# A nanobody against a helical face of a sigma-70 region 2 protein

The target, an RNA polymerase sigma-70 region 2 domain-containing protein from Telmatocola sphagniphila: MLIPMTVPVSIPVLSLEARQQAFVTILPLLETKARFALRDLASPHDREDAVAEVVALAWEHFRQSRPLPASRFIQQIPLFIATVRQRLSSCPV

The starting nanobody: EVQLVESGGGVVQPGGSLRLSCVASRISFRLSLMAWYRQTPGNQRDWLATISSRGTTDYADSVKGRFTVSRDNAKNTVYLQMNSLRPEDTALYYCRDIIRNYWGQGTLVTVSS

Modelled complex:
């Protein structure tokens, strides 16, 4: 039986580096969902920036809590996307 | 086509300071999750700091309070200000675009008395 080389369920304290590594494993899904949800942005540069902001926001939440199972963290992705959309629409006129 | 070029490394005495730069060419640098790592011979690259496009930062405990990451999007540049340097900080320092998984070639920092 292989022991996982990623974040084990039973480890109570992880360094920020170990959490960074765990976050990298979920990045492809996060980026895919964000790109799809933000596809309505006309500028490719604005879309890439918004996706990057979703990733940065998601990292901020992931680093501040104990590592979550992937299925639970996936449920939070729409909230991060909605937050970025709200920030984009709050630009002064 | 994307290149990350680090600079600003050198030799400094313990307690000294250095400022590293990482210039990104021909990318949408407004993209967001840039990081600094360092590596000593025979070891994996160690994460040091991360900065988002909006300036949100994180630091490894080993450098928190001594290192500061910042960015200038107009210049496509990320900086690492390193203060209170110790001999243990001697390493090859890399910047990384985490989302696109691009790495620079590294800049050497040597801290010796």
């Amino acid at each position: 039986m292989l022991i996982p080389m990623t974040v084990p369920v039973s480890i109570p304290v992880l360094s920020l580096e170990a959490r960074q590594q765990a976050f990298v494993t979920i990045l492809p899904l996060l980026e895919t969902k964000a790109r799809f949800a933000l596809r309505d942005l006309a500028s490719p540069h604005d879309r890439e920036d918004a996706v990057a902001e979703v990733v940065a926001l998601a990292w901020e939440h992931f680093r501040q809590s104990r590592p979550l199972p992937a299925s639970r963290f996936i449920q939070q992705i729409p909230l991060f996307i909605a937050t970025v959309r709200q920030r984009l629409s709050s630009c002064p006129v | 086509e994307v290149q990350l070029v680090e600079s600003g490394g050198g030799v400094v005495q313990p307690g000294g300071s250095l400022r590293l730069s990482c210039v990104a060419s021909r990318i949408s640098f407004r993209l967001s999750l840039m990081a600094w790592y360092r590596q000593t011979p025979g070891n994996q690259r160690d994460w040091l700091a991360t900065i988002s496009s909006r300036g949100t930062t994180d630091y490894a405990d080993s450098v928190k309070g001594r290192f500061t990451v910042s960015r200038d999007n107009a210049k496509n540049t990320v900086y690492l200000q390193m203060n209170s340097l110790r001999p243990e900080d001697t390493a090859l320092y890399y910047c990384r675009d985490i989302i696109r998984n691009y790495w620079g070639q590294g800049t050497l920092v040597t801290v010796s008395s």

The site is almost entirely helical, with hydrophobic residues (F23, V24, A52, V55, W59) among charged ones (E31, D49, E53, R63). Numbering runs sequentially along each chain, not by an antibody scheme. Every structure and binding outcome here comes from computation, not measurement.

## The CDR3 contact and the surrounding loops

The first design is T56->D + I99->L. Binder T56 grazes target E60, and I99 rests on target A52 and V55. On this prediction, the pair would make binding weaker. No reliable pose emerges, so the cause is unclear, though an aspartate near E60 could be repelled.

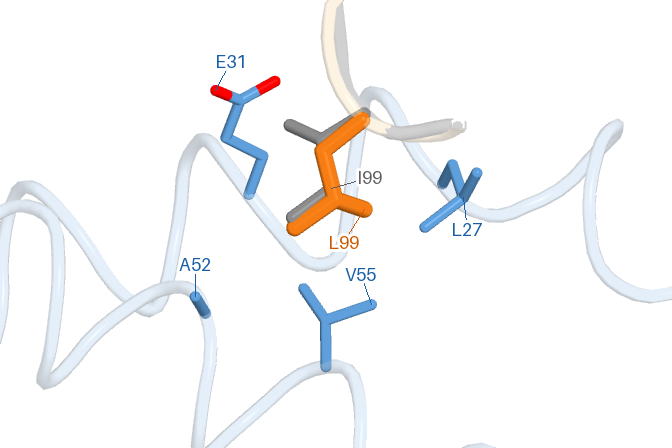
I99->L, overlaid on the earlier pose near target L27, E31, A52 and V55, with the old side chain gray, the new one orange and target residues blue. Each close-up shows one of several predicted models, with close polar atoms joined by dashes; the discussion ignores those that don't recur across predictions.

Next is T50->N + I99->R. Binder T50 only brushes target Q20 and W59, while I99 lies against A52 and V55. The likely effect is that binding gets much stronger, and this design becomes the current lead. N50 and framework Y37 now hydrogen-bond to target Q20. R99 keeps the old packing and forms a salt bridge with target E31, despite the nearby positive R35. Arginine's long stem and charged tip seem suited to this mixed surface, though either swap may contribute.

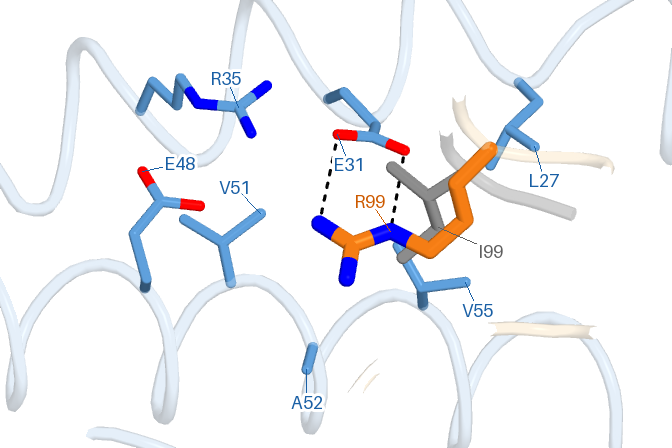
I99->R beside target E31, R35, A52 and V55.

In R30->N + L31->K + T57->D, binder R30 starts out bonded to target H45 and D49, L31 packs against E48, D49 and A52, and T57 skims R63. When these swaps are applied, contact with the target should weaken. K31 takes over the D49 salt bridge, but N30 has no stable partner. Moving the charge probably fails to repay the lost packing and hydrogen bond.

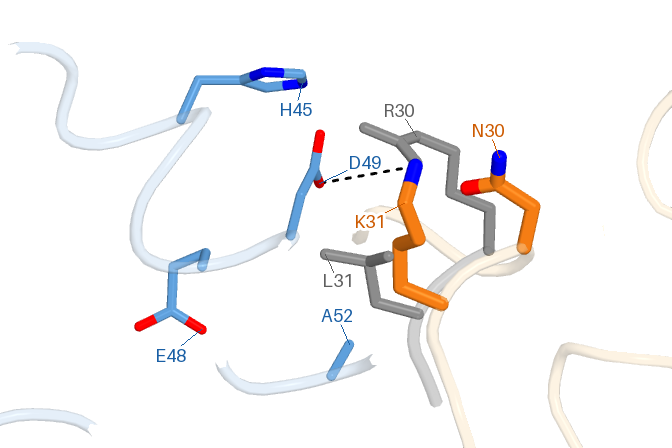
R30->N + L31->K near target H45, E48, D49 and A52.

D58->L + R99->Y replaces two charges. Binder D58 hydrogen-bonds to target W59 and pairs with R63, while R99 pairs with E31. Were the binder to take on both swaps, the predicted result would be a large loss of binding. The complex has no dependable pose, plausibly because two salt bridges go at once.

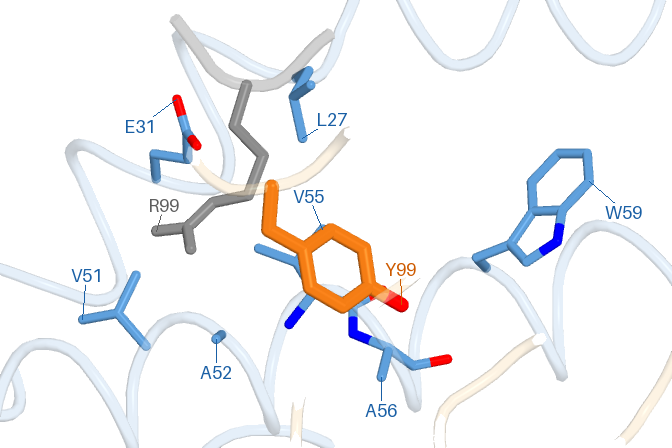
R99->Y near target L27, E31, A52 and V55.

## CDR2 beside target W59 and R63

T56->P changes a binder residue that leans on target R63. This design is predicted to bind more weakly than the current lead. P56 only grazes E60 and R63, and its rigid ring may also distort the loop.

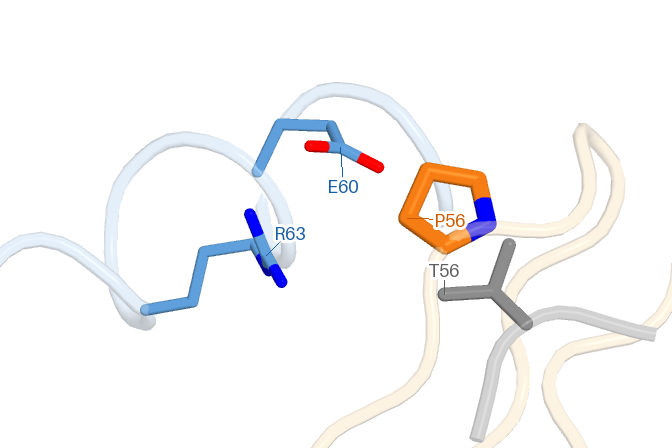
T56->P beside target E60 and R63.

D58->W alters only the aspartate that holds target W59 and R63. On this prediction, the swap would make binding weaker. Tryptophan spreads over target L16, R19, Q20, W59, F62 and R63, but the salt bridge and hydrogen bond are gone. Broader packing apparently cannot replace them.

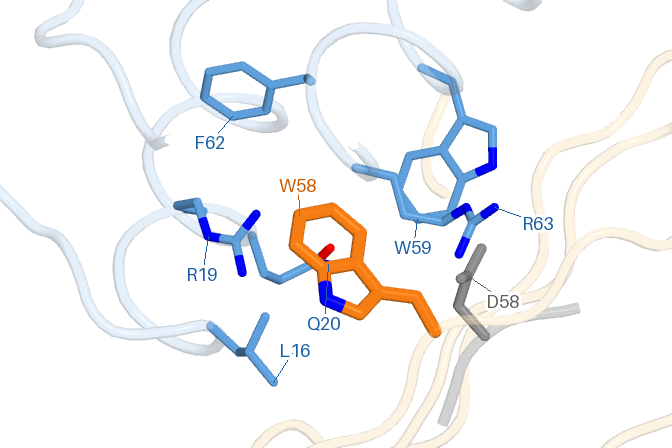
D58->W among target L16, R19, Q20, W59, F62 and R63.

## CDR1 and its neighboring loops

R30->G + L33->N + R54->H spans two loops. Binder R30 engages target H45 and D49, L33 lightly touches F23, and R54 pairs with E53 while resting on A56. The likely effect is that binding gets far weaker. No trustworthy pose results, and losing both arginines from an acidic stretch is a reasonable suspect.

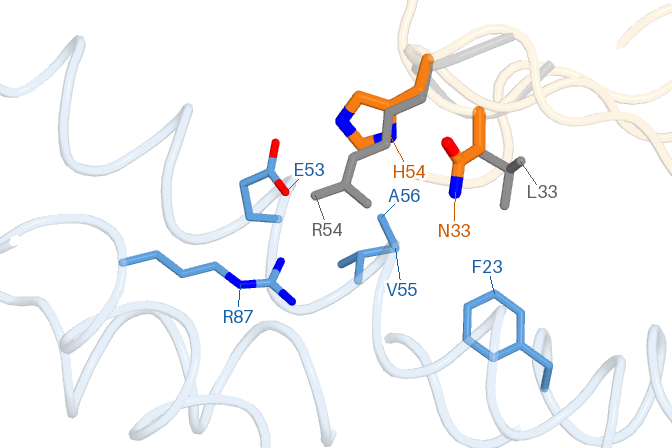
R54->H + L33->N, overlaid on the earlier pose near target F23, E53, A56 and R87.

In L33->F + D58->I + R99->V, binder L33 is at the edge of target F23, and D58 and R99 bridge to R63 and E31. When these swaps are applied, contact with the target should weaken sharply. The pose is again uncertain. The two missing salt bridges could explain this, so the design says little about F33 itself.

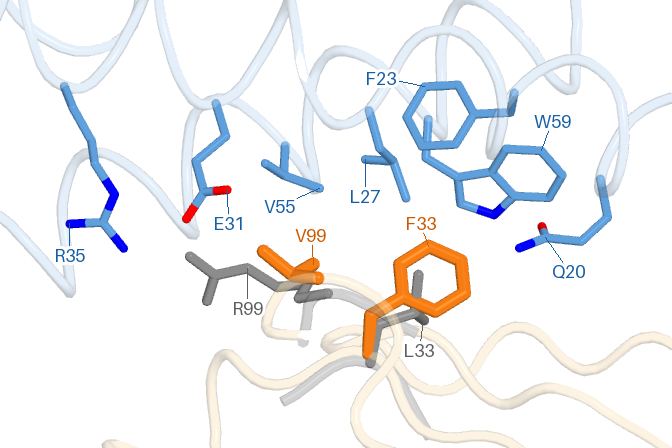
R99->V + L33->F near target F23, E31, V55 and W59.

T56->Q + T57->A + Y59->E changes the margin of CDR2. Binder T56 rests on target R63, T57 skims it, and Y59 brushes L16. Were the binder to take on these swaps, the expected result would be an improvement in binding, and all three pass into the current lead. Q56 still packs against R63, A57 makes no lasting contact, and E59 remains marginal. These contacts do not explain the gain.

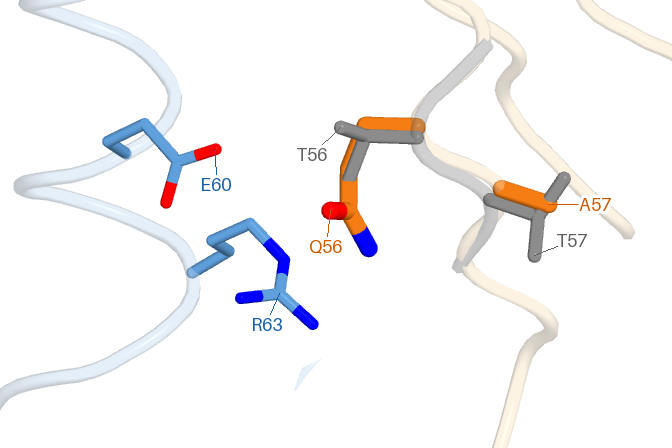
T56->Q + T57->A beside target E60 and R63.

L33->F now comes alone, at a binder leucine that sits against target F23. This design is predicted to bind more strongly than the current lead, and replaces it. F33 reaches both F23 and W59, so the larger ring probably fills out an aromatic cluster. The gain belongs to this single swap.

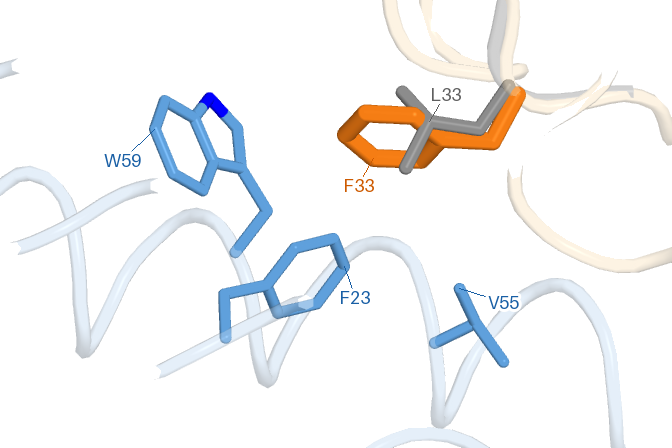
L33->F beside target F23, V55 and W59.

## Around target Q20, W59 and E31

In N50->T + Q56->T + R99->L, binder N50 starts out hydrogen-bonded to target Q20, Q56 lies on R63, and R99 bridges to E31. On this prediction, the swaps would make binding much weaker. Both threonines preserve those contacts, although binder Y37 loses its bond to Q20. L99 packs against target L27 and V55 but cannot pair with E31, which is the likeliest main cost.

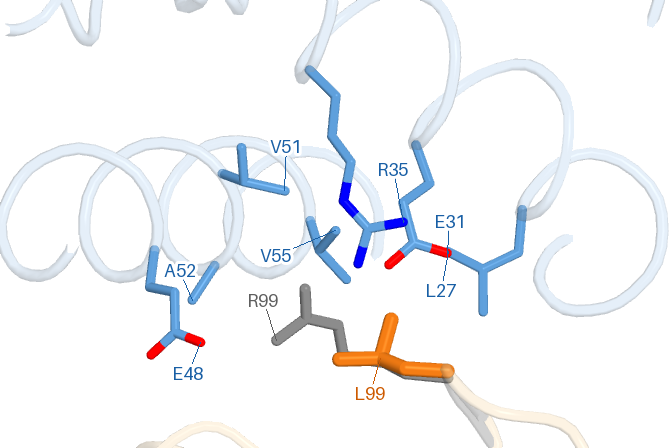
R99->L near target L27, E31, A52 and V55.

N50->W + R96->L replaces that same partner of target Q20, along with a binder arginine that brushes V24. The likely effect is that binding gets weaker. W50 covers target Q20, F23, V24 and W59, while L96 makes no consistent contact. Neither position 50 nor Y37 now hydrogen-bonds to Q20, suggesting that bulk here displaces useful polar contacts.

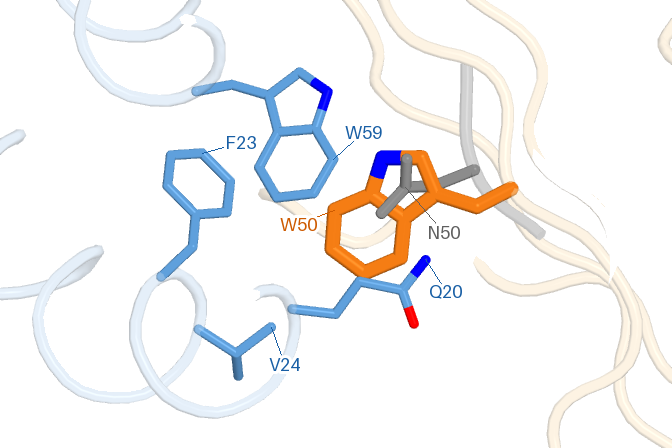
N50->W among target Q20, F23, V24 and W59.

For F33->M + D58->N, binder F33 sits against target F23 and W59, and D58 holds W59 and R63. When the pair is applied, contact with the target should weaken. M33 keeps the same neighbors, and N58 touches L16 and hydrogen-bonds to R63, but the salt bridge is lost. Since asparagine is close to aspartate in shape, charge probably matters, though losing the ring at 33 may cost too.

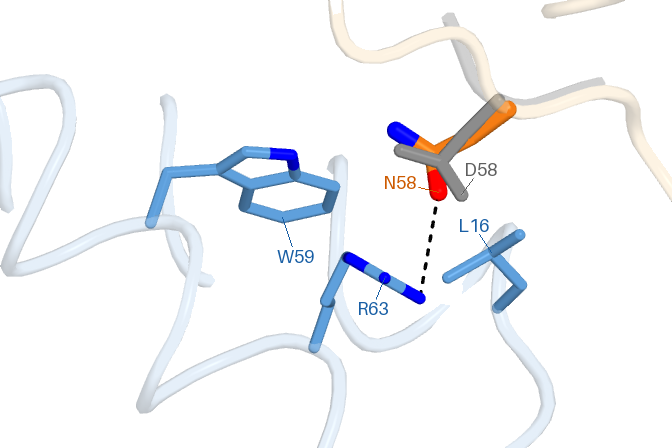
D58->N beside target L16, W59 and R63.

N50->S + E59->L changes the binder asparagine bonded to target Q20 and a glutamate at the fringe of L16. Were the binder to take on both, the modelled result would be a loss of binding. L59 is just as peripheral, while S50 has no steady partner and is perhaps too short to reach Q20.

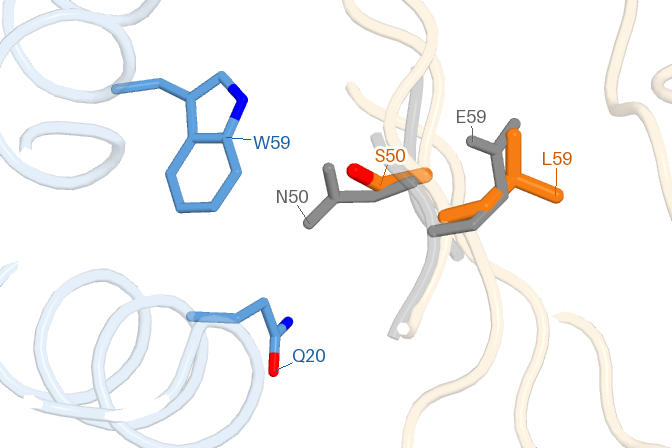
N50->S + E59->L near target Q20 and W59.

In R54->S + D58->I, the outgoing binder residues pair with target E53 and R63, respectively. This design is predicted to bind more weakly than the current lead. S54 falls out of contact, I58 packs against target L16 and W59, and binder Q56 leaves R63. Hydrophobic contact again seems a poor trade for charge pairing.

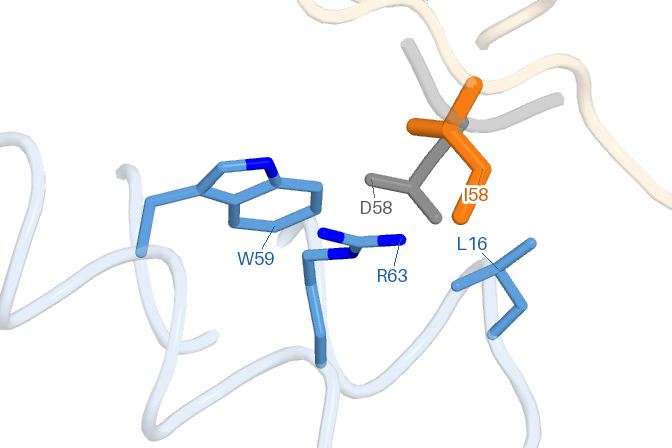
D58->I beside target L16, W59 and R63.

R99->P replaces the binder arginine that lies across target A52 and V55 and bridges to E31. On this prediction, the swap would make binding weaker. P99 only skims target L27 and E31. Proline lacks both reach and charge, which probably accounts for the loss.

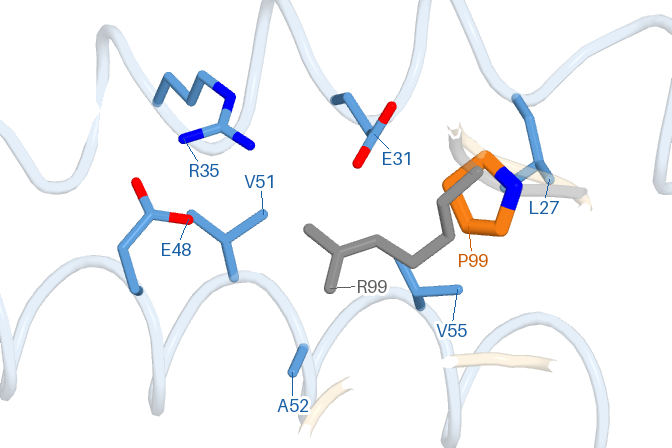
R99->P near target L27, E31, A52 and V55.

## The whole interface

The best design overall carries L33->F + T50->N + T56->Q + T57->A + Y59->E + I99->R. It is predicted to bind far more strongly than the starting nanobody, with a confidently modelled interface.

Its sequence: EVQLVESGGGVVQPGGSLRLSCVASRISFRLSFMAWYRQTPGNQRDWLANISSRGQADEADSVKGRFTVSRDNAKNTVYLQMNSLRPEDTALYYCRDIRRNYWGQGTLVTVSS

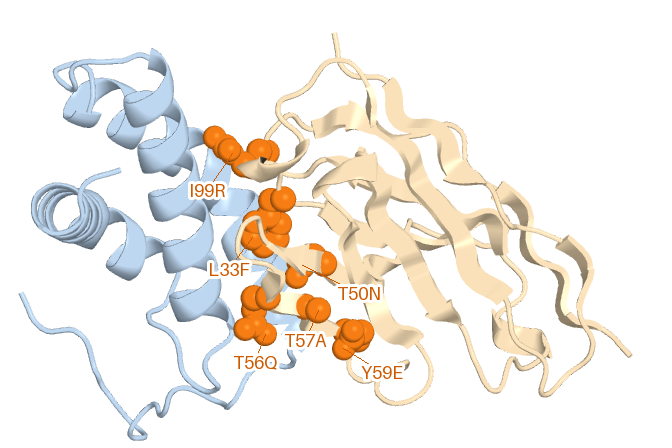
The final complex, with the target pale blue, the binder pale orange and side chains that differ from the start as orange spheres.

The predictions favor a hydrophobic center surrounded by matched charges. Binder position 33 does best with phenylalanine against target F23 and W59, while L31, W47 and I98 supply further packing. Position 50 favors a modest polar side chain, asparagine, which joins Y37 in bonding to target Q20.

Around this center, the favored pairs are binder R99 with target E31, and binder D58 with target R63. Binder R30 and R54, facing target D49 and E53, also look worth keeping, although they are only ever changed alongside other swaps.

The predictions argue against proline at binder 56 or 99, and against trading a salt bridge or hydrogen bond for bulk. Tryptophan at 50 or 58 touches more of the target, yet both designs are expected to bind more weakly.